# A nanobody against a Sphingobacterium DUF4833 protein

Our target is a DUF4833 domain-containing protein from Sphingobacterium. The site we are looking at brings together a stretch of helix, a few strand residues and several loops.

Here is the target: MNKFILTLLIFVTTYYAQAQEGYPSPTDKENLLFYIQHNRGKNTFIYDLNKNGQNKLDEDDPVRVYRQLFDKSGELKPLTGIQKNFAYGIETRAIDDRTYELTIVSLPSQKFYLYLPPKGKPYVVTTVNGLKFKVNRIFIRQRDGTSGLTTKVDYILFYGTSKNKEVVEKLLID

And here is our starting binder, a nanobody of 114 residues: QVQLVESGGGLVQAGGSLRLSCAASGSVFSKYISGWYRQAPGKQRELVAAITRRGIINYADSVKGRFTLSRDNAKNTVYLQMNSLKPEDTAVYYCNVKDLPDYWGQGTQVTVSS

Modelled complex:
Amino acid sequence: MNKFILTLLIFVTTYYAQAQEGYPSPTDKENLLFYIQHNRGKNTFIYDLNKNGQNKLDEDDPVRVYRQLFDKSGELKPLTGIQKNFAYGIETRAIDDRTYELTIVSLPSQKFYLYLPPKGKPYVVTTVNGLKFKVNRIFIRQRDGTSGLTTKVDYILFYGTSKNKEVVEKLLID
Amino acid sequence: QVQLVESGGGLVQAGGSLRLSCAASGSVFSKYISGWYRQAPGKQRELVAAITRRGIINYADSVKGRFTLSRDNAKNTVYLQMNSLKPEDTAVYYCNVKDLPDYWGQGTQVTVSS
Repeated sequence: MNKFILTLLIFVTTYYAQAQEGYPSPTDKENLLFYIQHNRGKNTFIYDLNKNGQNKLDEDDPVRVYRQLFDKSGELKPLTGIQKNFAYGIETRAIDDRTYELTIVSLPSQKFYLYLPPKGKPYVVTTVNGLKFKVNRIFIRQRDGTSGLTTKVDYILFYGTSKNKEVVEKLLID
Repeated sequence: QVQLVESGGGLVQAGGSLRLSCAASGSVFSKYISGWYRQAPGKQRELVAAITRRGIINYADSVKGRFTLSRDNAKNTVYLQMNSLKPEDTAVYYCNVKDLPDYWGQGTQVTVSS
């Protein structure tokens, strides 16, 4: 009885976790910092380094944001005006020549920090639930039946690494 | 914690005007996306108008040209001027400040009689 019930719960939990993880990962982006996905959206919102034709960072606008539609063969599209100004746009503040504070316009209290180390790949750090880590994916669980600027969010999952270990931090929203 | 208090709702005849106010307990309107939502009985809450910290404004199509959103950062207040009101504007109007989670006011009733 108890072993059968425990086995069933393990399978159900694994099934739900796999369904959330069934979203495609962007794999062909040299300058990728992190990306945002939703349970109901077709867009993957890509945040990568904004480098010019001489492979130099744009210090006034160091992060480029756009969307990829994997259900349309990975087509790339710019943000719409609404997406940029009210949702996924980013504001940056230089802290020093290797560090920027990043703010997603719809999440002003969640701070992100871009680090440009002298050696190695650039990365973005955030703090969730008291844990500071390198973030690479954000998954937003939107409540069914809501859309656009009226979207209600149930929770957010922040994926990344801390001390070379994978972490997933959950932020419950209302 | 941010507190938001709406005022200015009431009963008005079709074609009339109302001005809603939302006062904040702190200096939020210069730092956050804010605005107004409304909810009629049996319907989803919907955006009416929103303003970014830099002053970019988005209006719902149903209110464009009739409603004007404005902000007074010195008074920590946002306003919704509602002109040419229609019975379909009848709803509870909520002040909103966008963050994680959002901040909401208690709501103010607007009733437009035909």

Every structure and binding outcome here is a computational estimate, and none has been measured. Numbering runs sequentially along each chain, without an antibody scheme. In each round, a script makes substitutions in the best nanobody so far, which we will call the working design.

## CDR3 at a target loop, CDR2 at the helix

We begin with D99->Q in CDR3. The aspartate rests against target P108 and S109, hydrogen bonding to both the backbone and side chain of S109. Against the target, the variant is predicted to perform worse than our start, so we keep aspartate. Glutamine finds no lasting contact, perhaps because it is too long to reproduce those bonds.

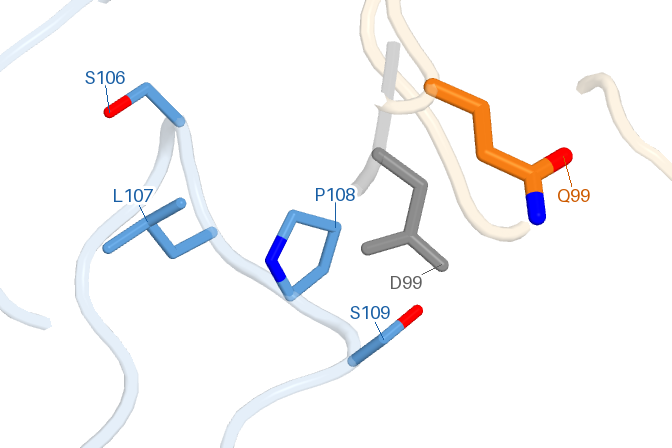
D99->Q beside target S106 to S109, with the old side chain gray, the new one orange and target residues blue. Throughout, dashed lines are the polar contacts of just the one model drawn; the text follows the consensus of the predictions, so the two can differ.

Next comes T52->S in CDR2, where threonine lies against N85 and F86 of the target helix. Predicted binding is improved, and this becomes the working design. Serine keeps both partners, while binder I33 gains target S106, binder R53 settles against target E91 and V105, and binder I56 leaves target N85. Removing a methyl group plausibly lets the loops sit closer.

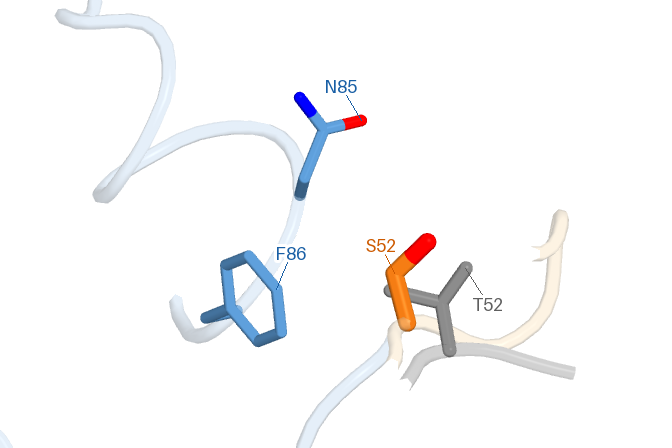
T52->S beside target N85 and F86.

Now take I33->L, S52->R and R54->S together. I33, in CDR1, touches target F86, V105 and S106, S52 sits on the helix, and R54 forms a salt bridge with target E91. Our model estimates that binding is greatly diminished, and we discard the set. There is no reliable placement of the nanobody from which to read contacts. Arginine may crowd the helix, but we cannot separate the three effects.

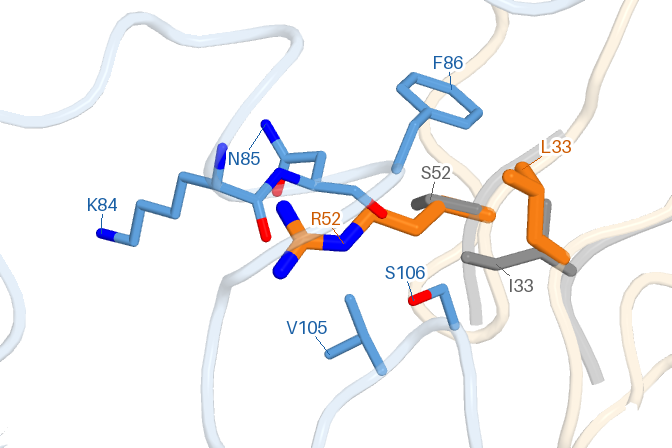
S52->R and I33->L, laid onto the earlier design's pose, near target N85, F86, V105 and S106.

What about S52->A, which removes the hydroxyl next to target N85 and F86? The variant is predicted to perform on par with the working design, so serine stays. Alanine touches the same residues, although framework Q44 loses its hydrogen bond to the backbone of target G145. This suggests that small size matters more here than the hydroxyl.

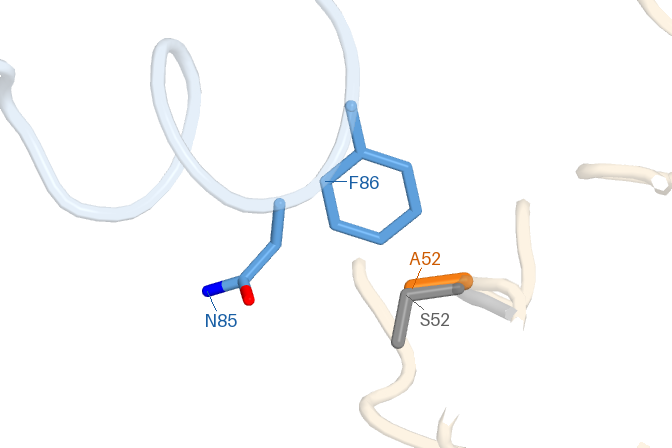
S52->A beside target N85 and F86.

## Around target E91, V105 and F86

We move one residue along to R53->N. The arginine leans on target E91 and V105 and forms a salt bridge with the glutamate. Modelled binding is essentially unchanged, and we keep arginine. Asparagine hydrogen bonds to E91, and binder I56 regains target N85, which together may make up for the lost contacts.

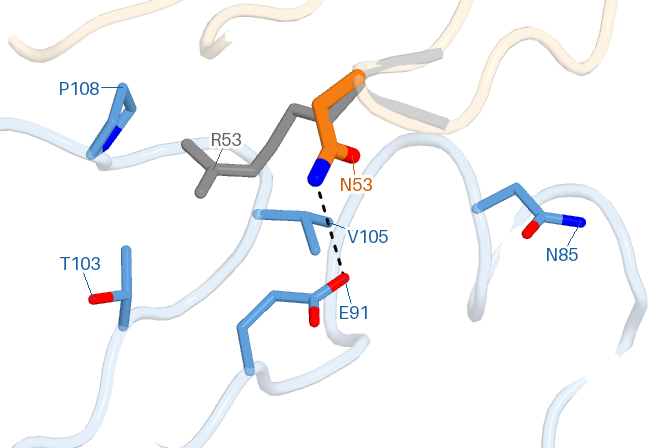
R53->N with target N85, E91 and V105.

With I33->A, we shorten the side chain spanning target F86, V105 and S106. Our model estimates a large drop in binding, so isoleucine stays. Alanine reaches only F86, and framework Y37 and Q44 lose their hydrogen bonds to the target backbone at L149 and G145. Isoleucine's bulk probably helps seat the whole nanobody.

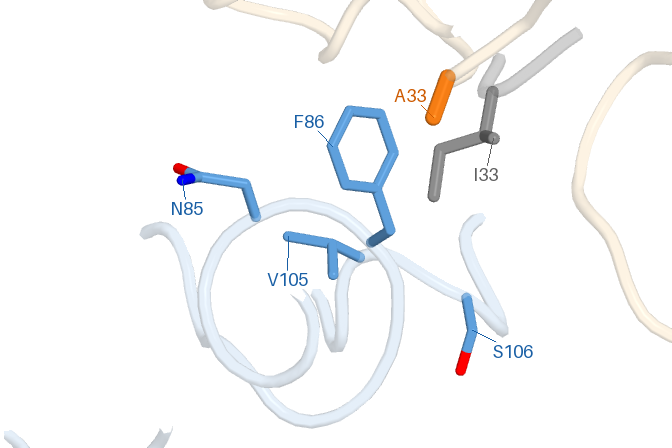
I33->A among target F86, V105 and S106.

This round combines R53->V, D99->M and L100->V. R53 meets target E91 and V105, D99 holds target P108 and S109, and L100 nestles against target L107, I156 and I173. The variant is predicted to perform far worse than the working design and is dropped. Neither V53 nor M99 keeps a stable contact, and V100 only grazes target S109 and I173. Polar and hydrophobic contacts go together, so no single substitution takes the blame.

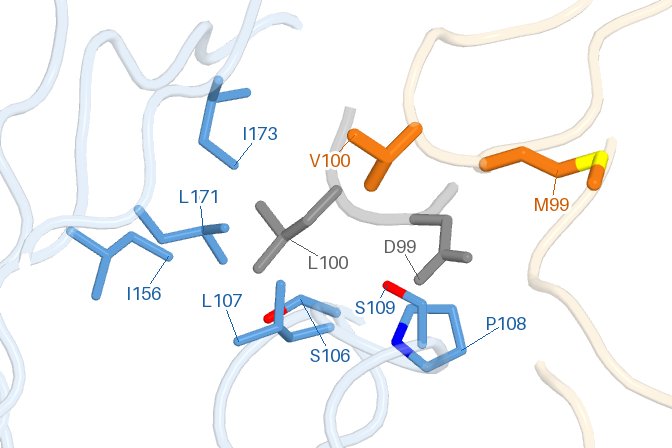
L100->V and D99->M near target L107, S109, I156 and I173.

Back at the serine facing target N85 and F86, we try S52->M. Predicted binding is severely impaired, and serine remains. Methionine still touches both, and binder L47 and K98 pick up contacts with target F86. However, binder I33 loses target S106, and the hydrogen bonds from framework Y37 and Q44 disappear. The longer side chain seems to shift the nanobody on its site.

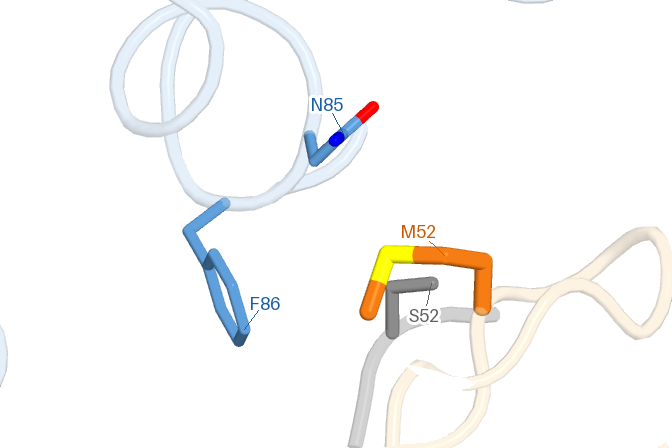
S52->M beside target N85 and F86.

## Around target I82, L149 and S109

Further along CDR2 comes N58->Y, where asparagine contacts I82 and F86 of the target helix. Our model estimates that this boosts binding, and we carry it forward with S52. Tyrosine keeps both contacts and also reaches target L149. Its broad ring probably suits these hydrophobic residues better than a small amide, bridging helix and loop.

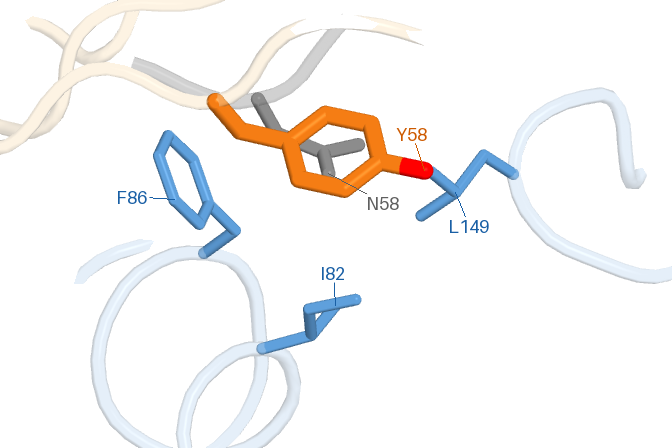
N58->Y with target I82, F86 and L149.

Now D99->F puts a ring in place of the aspartate at target P108 and S109. The variant is predicted to perform far worse than the working design, so we leave it. Phenylalanine touches S109 but makes neither hydrogen bond, which is the likely cost. A new bond from binder K98 to the backbone of target L149 does not appear to compensate.

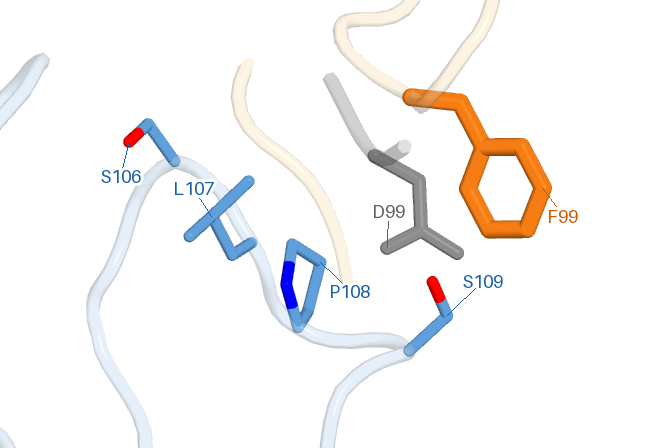
D99->F beside target S106 to S109.

Y58->D replaces the ring lying across target I82, F86 and L149. Computed binding is impaired, and tyrosine stays. Aspartate retains the helix contacts but loses L149, while binder I33 loses target S106. A short, charged group is presumably a poor match for this greasy surface.

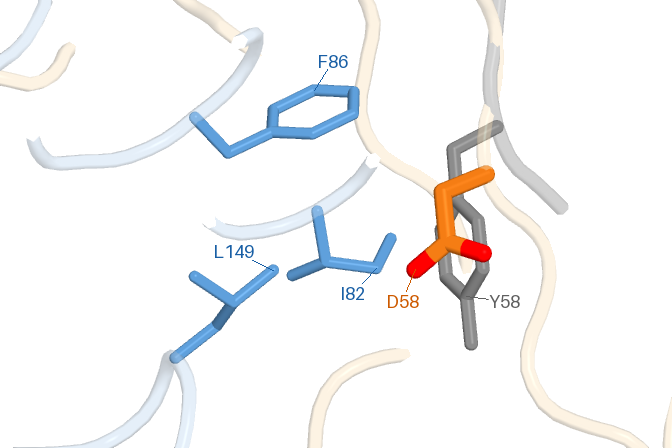
Y58->D with target I82, F86 and L149.

Next we have I33->T, Y58->F and D99->P. These alter the isoleucine on target F86, V105 and S106, the tyrosine on target I82, F86 and L149, and the aspartate bonded to target S109. Our model estimates much weaker binding, and none is kept. T33 holds only F86, F58 misses L149, and P99 has no persistent partner. Any of these losses could contribute, so we cannot judge phenylalanine on its own.

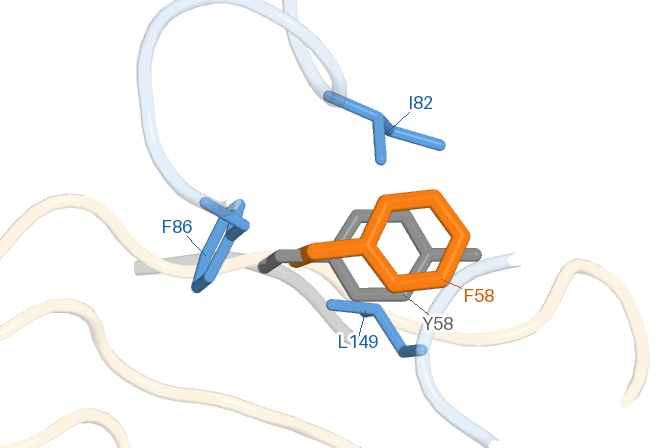
Y58->F with target I82, F86 and L149.

## The rim of the interface

Consider K31->S, I51->L and K98->Y. All three original residues only brush the target: K31 at P108, I51 at F86, and K98 at S106, P108 and L149. The variant is predicted to perform far worse than the working design and is set aside. The replacements remain marginal too. Elsewhere, binder L100 loses a contact it had acquired with target L171, and contacts at target E91 rearrange. These modest shifts do not explain so large a drop.

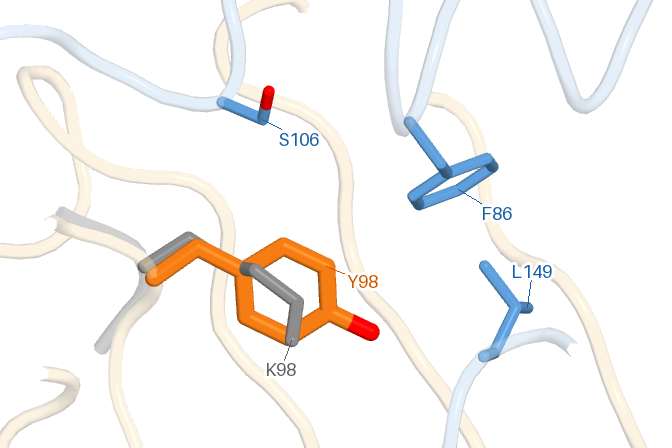
K98->Y near target F86, S106 and L149.

V28->I enlarges a CDR1 residue with no regular target contact. Predicted binding is about the same, so valine stays. Isoleucine finds no partner either, as we might expect for a position away from the binding surface.

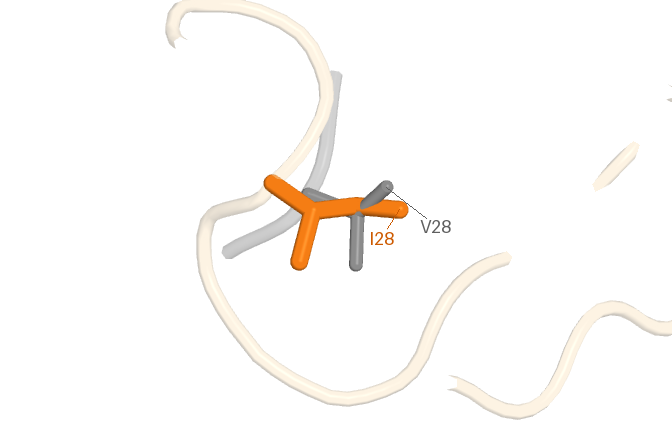
V28->I, with no target residue near enough to draw.

R53->N comes up again, now with Y58 present, and the arginine still engages target E91 and V105. Our model estimates no real change in binding, and arginine remains. Asparagine again hydrogen bonds to E91, while binder R54, by now only loosely touching that glutamate, recovers its salt bridge. The loop seems to have more than one way to satisfy E91.

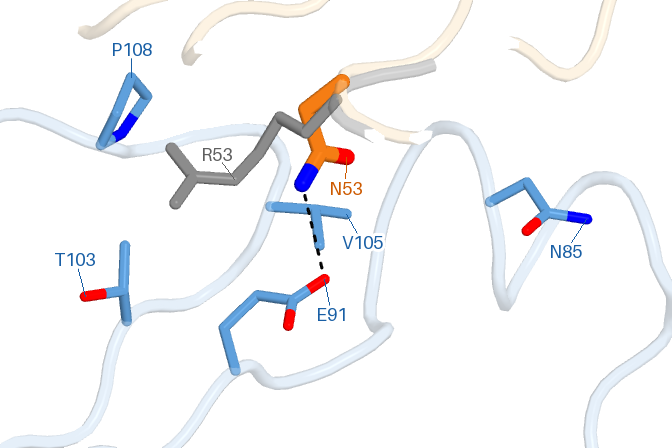
R53->N in the Y58 design, with target N85, E91 and V105.

Then come F29->L, K31->H and R54->N. F29 has no consistent target contact, K31 skims target P108, and R54 skims target E91. The variant is predicted to perform better than the working design, and we adopt all three. L29 stays out of contact, H31 still skims P108, and N54 lightly touches target N85, which binder I56 also regains. That I56 contact has appeared in unimproved variants too, so the contacts leave this gain unexplained.

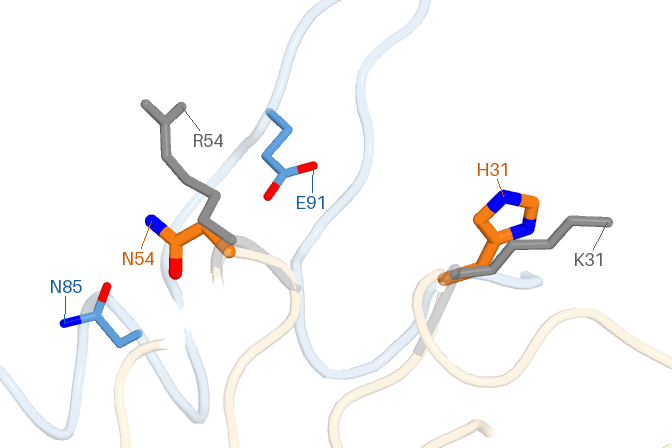
R54->N and K31->H, with target N85 and E91.

## The target surface beneath CDR3

Now take I33->K, Y58->D and L100->F. I33 and Y58 flank target F86, while L100 lies against target L107, I156, L171 and I173. Modelled binding is badly impaired, and we reject the set. No trustworthy bound arrangement emerges. Placing two charges on hydrophobic surfaces is a plausible cause, though the larger ring could also contribute.

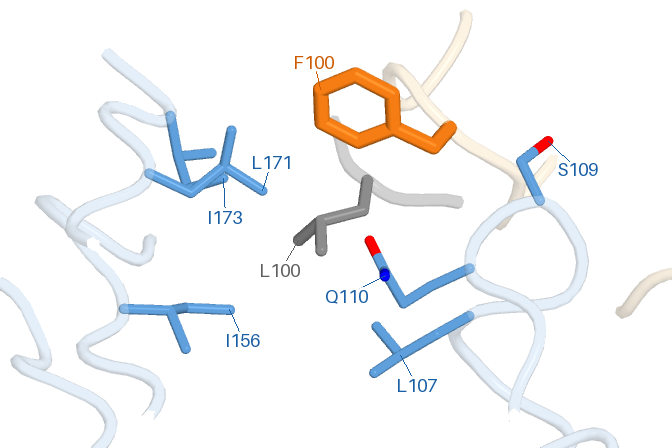
L100->F, laid onto the earlier design's pose, near target L107, I156, L171 and I173.

D99->W brings the largest side chain to the position that holds target P108 and S109. Our model estimates that it sharply diminishes binding, so aspartate stays. Tryptophan instead meets target S106 and L149 and hydrogen bonds to the backbone of target T151. Meanwhile, binder I33 loses target V105 and S106, and binder A50 loses target F86. The new contacts apparently cannot repay the lost S109 bonds and disturbed packing.

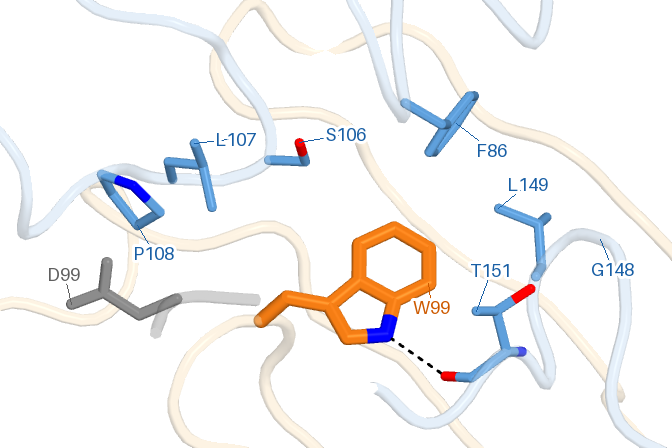
D99->W among target S106, P108, L149 and T151.

## The interface as a whole

Our best design carries F29->L, K31->H, T52->S, R54->N and N58->Y. It is predicted to bind far better than the start, with a confidently modelled interface.

Here is its sequence: QVQLVESGGGLVQAGGSLRLSCAASGSVLSHYISGWYRQAPGKQRELVAAISRNGIIYYADSVKGRFTLSRDNAKNTVYLQMNSLKPEDTAVYYCNVKDLPDYWGQGTQVTVSS

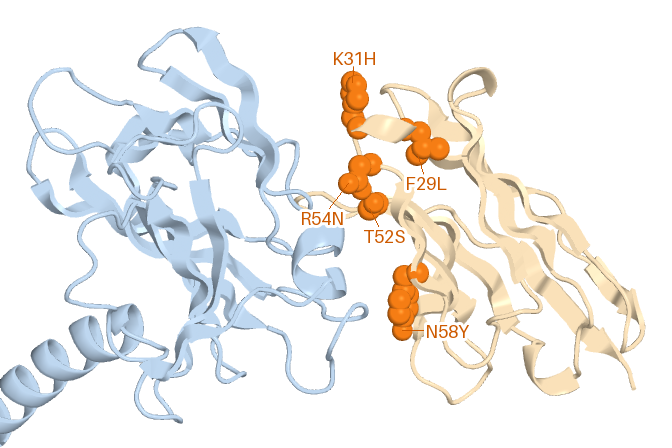
The final complex, with the target pale blue, the binder pale orange and side chains that differ from the start as orange spheres.

So what does this target want? The predictions favor substantial hydrophobic side chains around its F86: isoleucine at binder position 33, extending to target V105 and S106, and tyrosine at 58, spanning target I82 and L149. Nearby, they favor a small residue at 52, either serine or alanine. Framework Y37 and L47 also hold target L149, and binder L100 covers the hydrophobic patch around target L107 and I173, though none of these three was tested alone.

On the polar side, the predictions favor aspartate at 99, hydrogen bonded to target S109, over every replacement tried. Position 53 accepts arginine or asparagine as a partner for target E91. Binder L29, H31 and N54 are supported only as a set.

Finally, the predictions argue against adding bulk at 52, trimming 33, placing a short acidic residue at 58, or giving up the hydrogen bonds at 99, even for a side chain that makes new contacts elsewhere.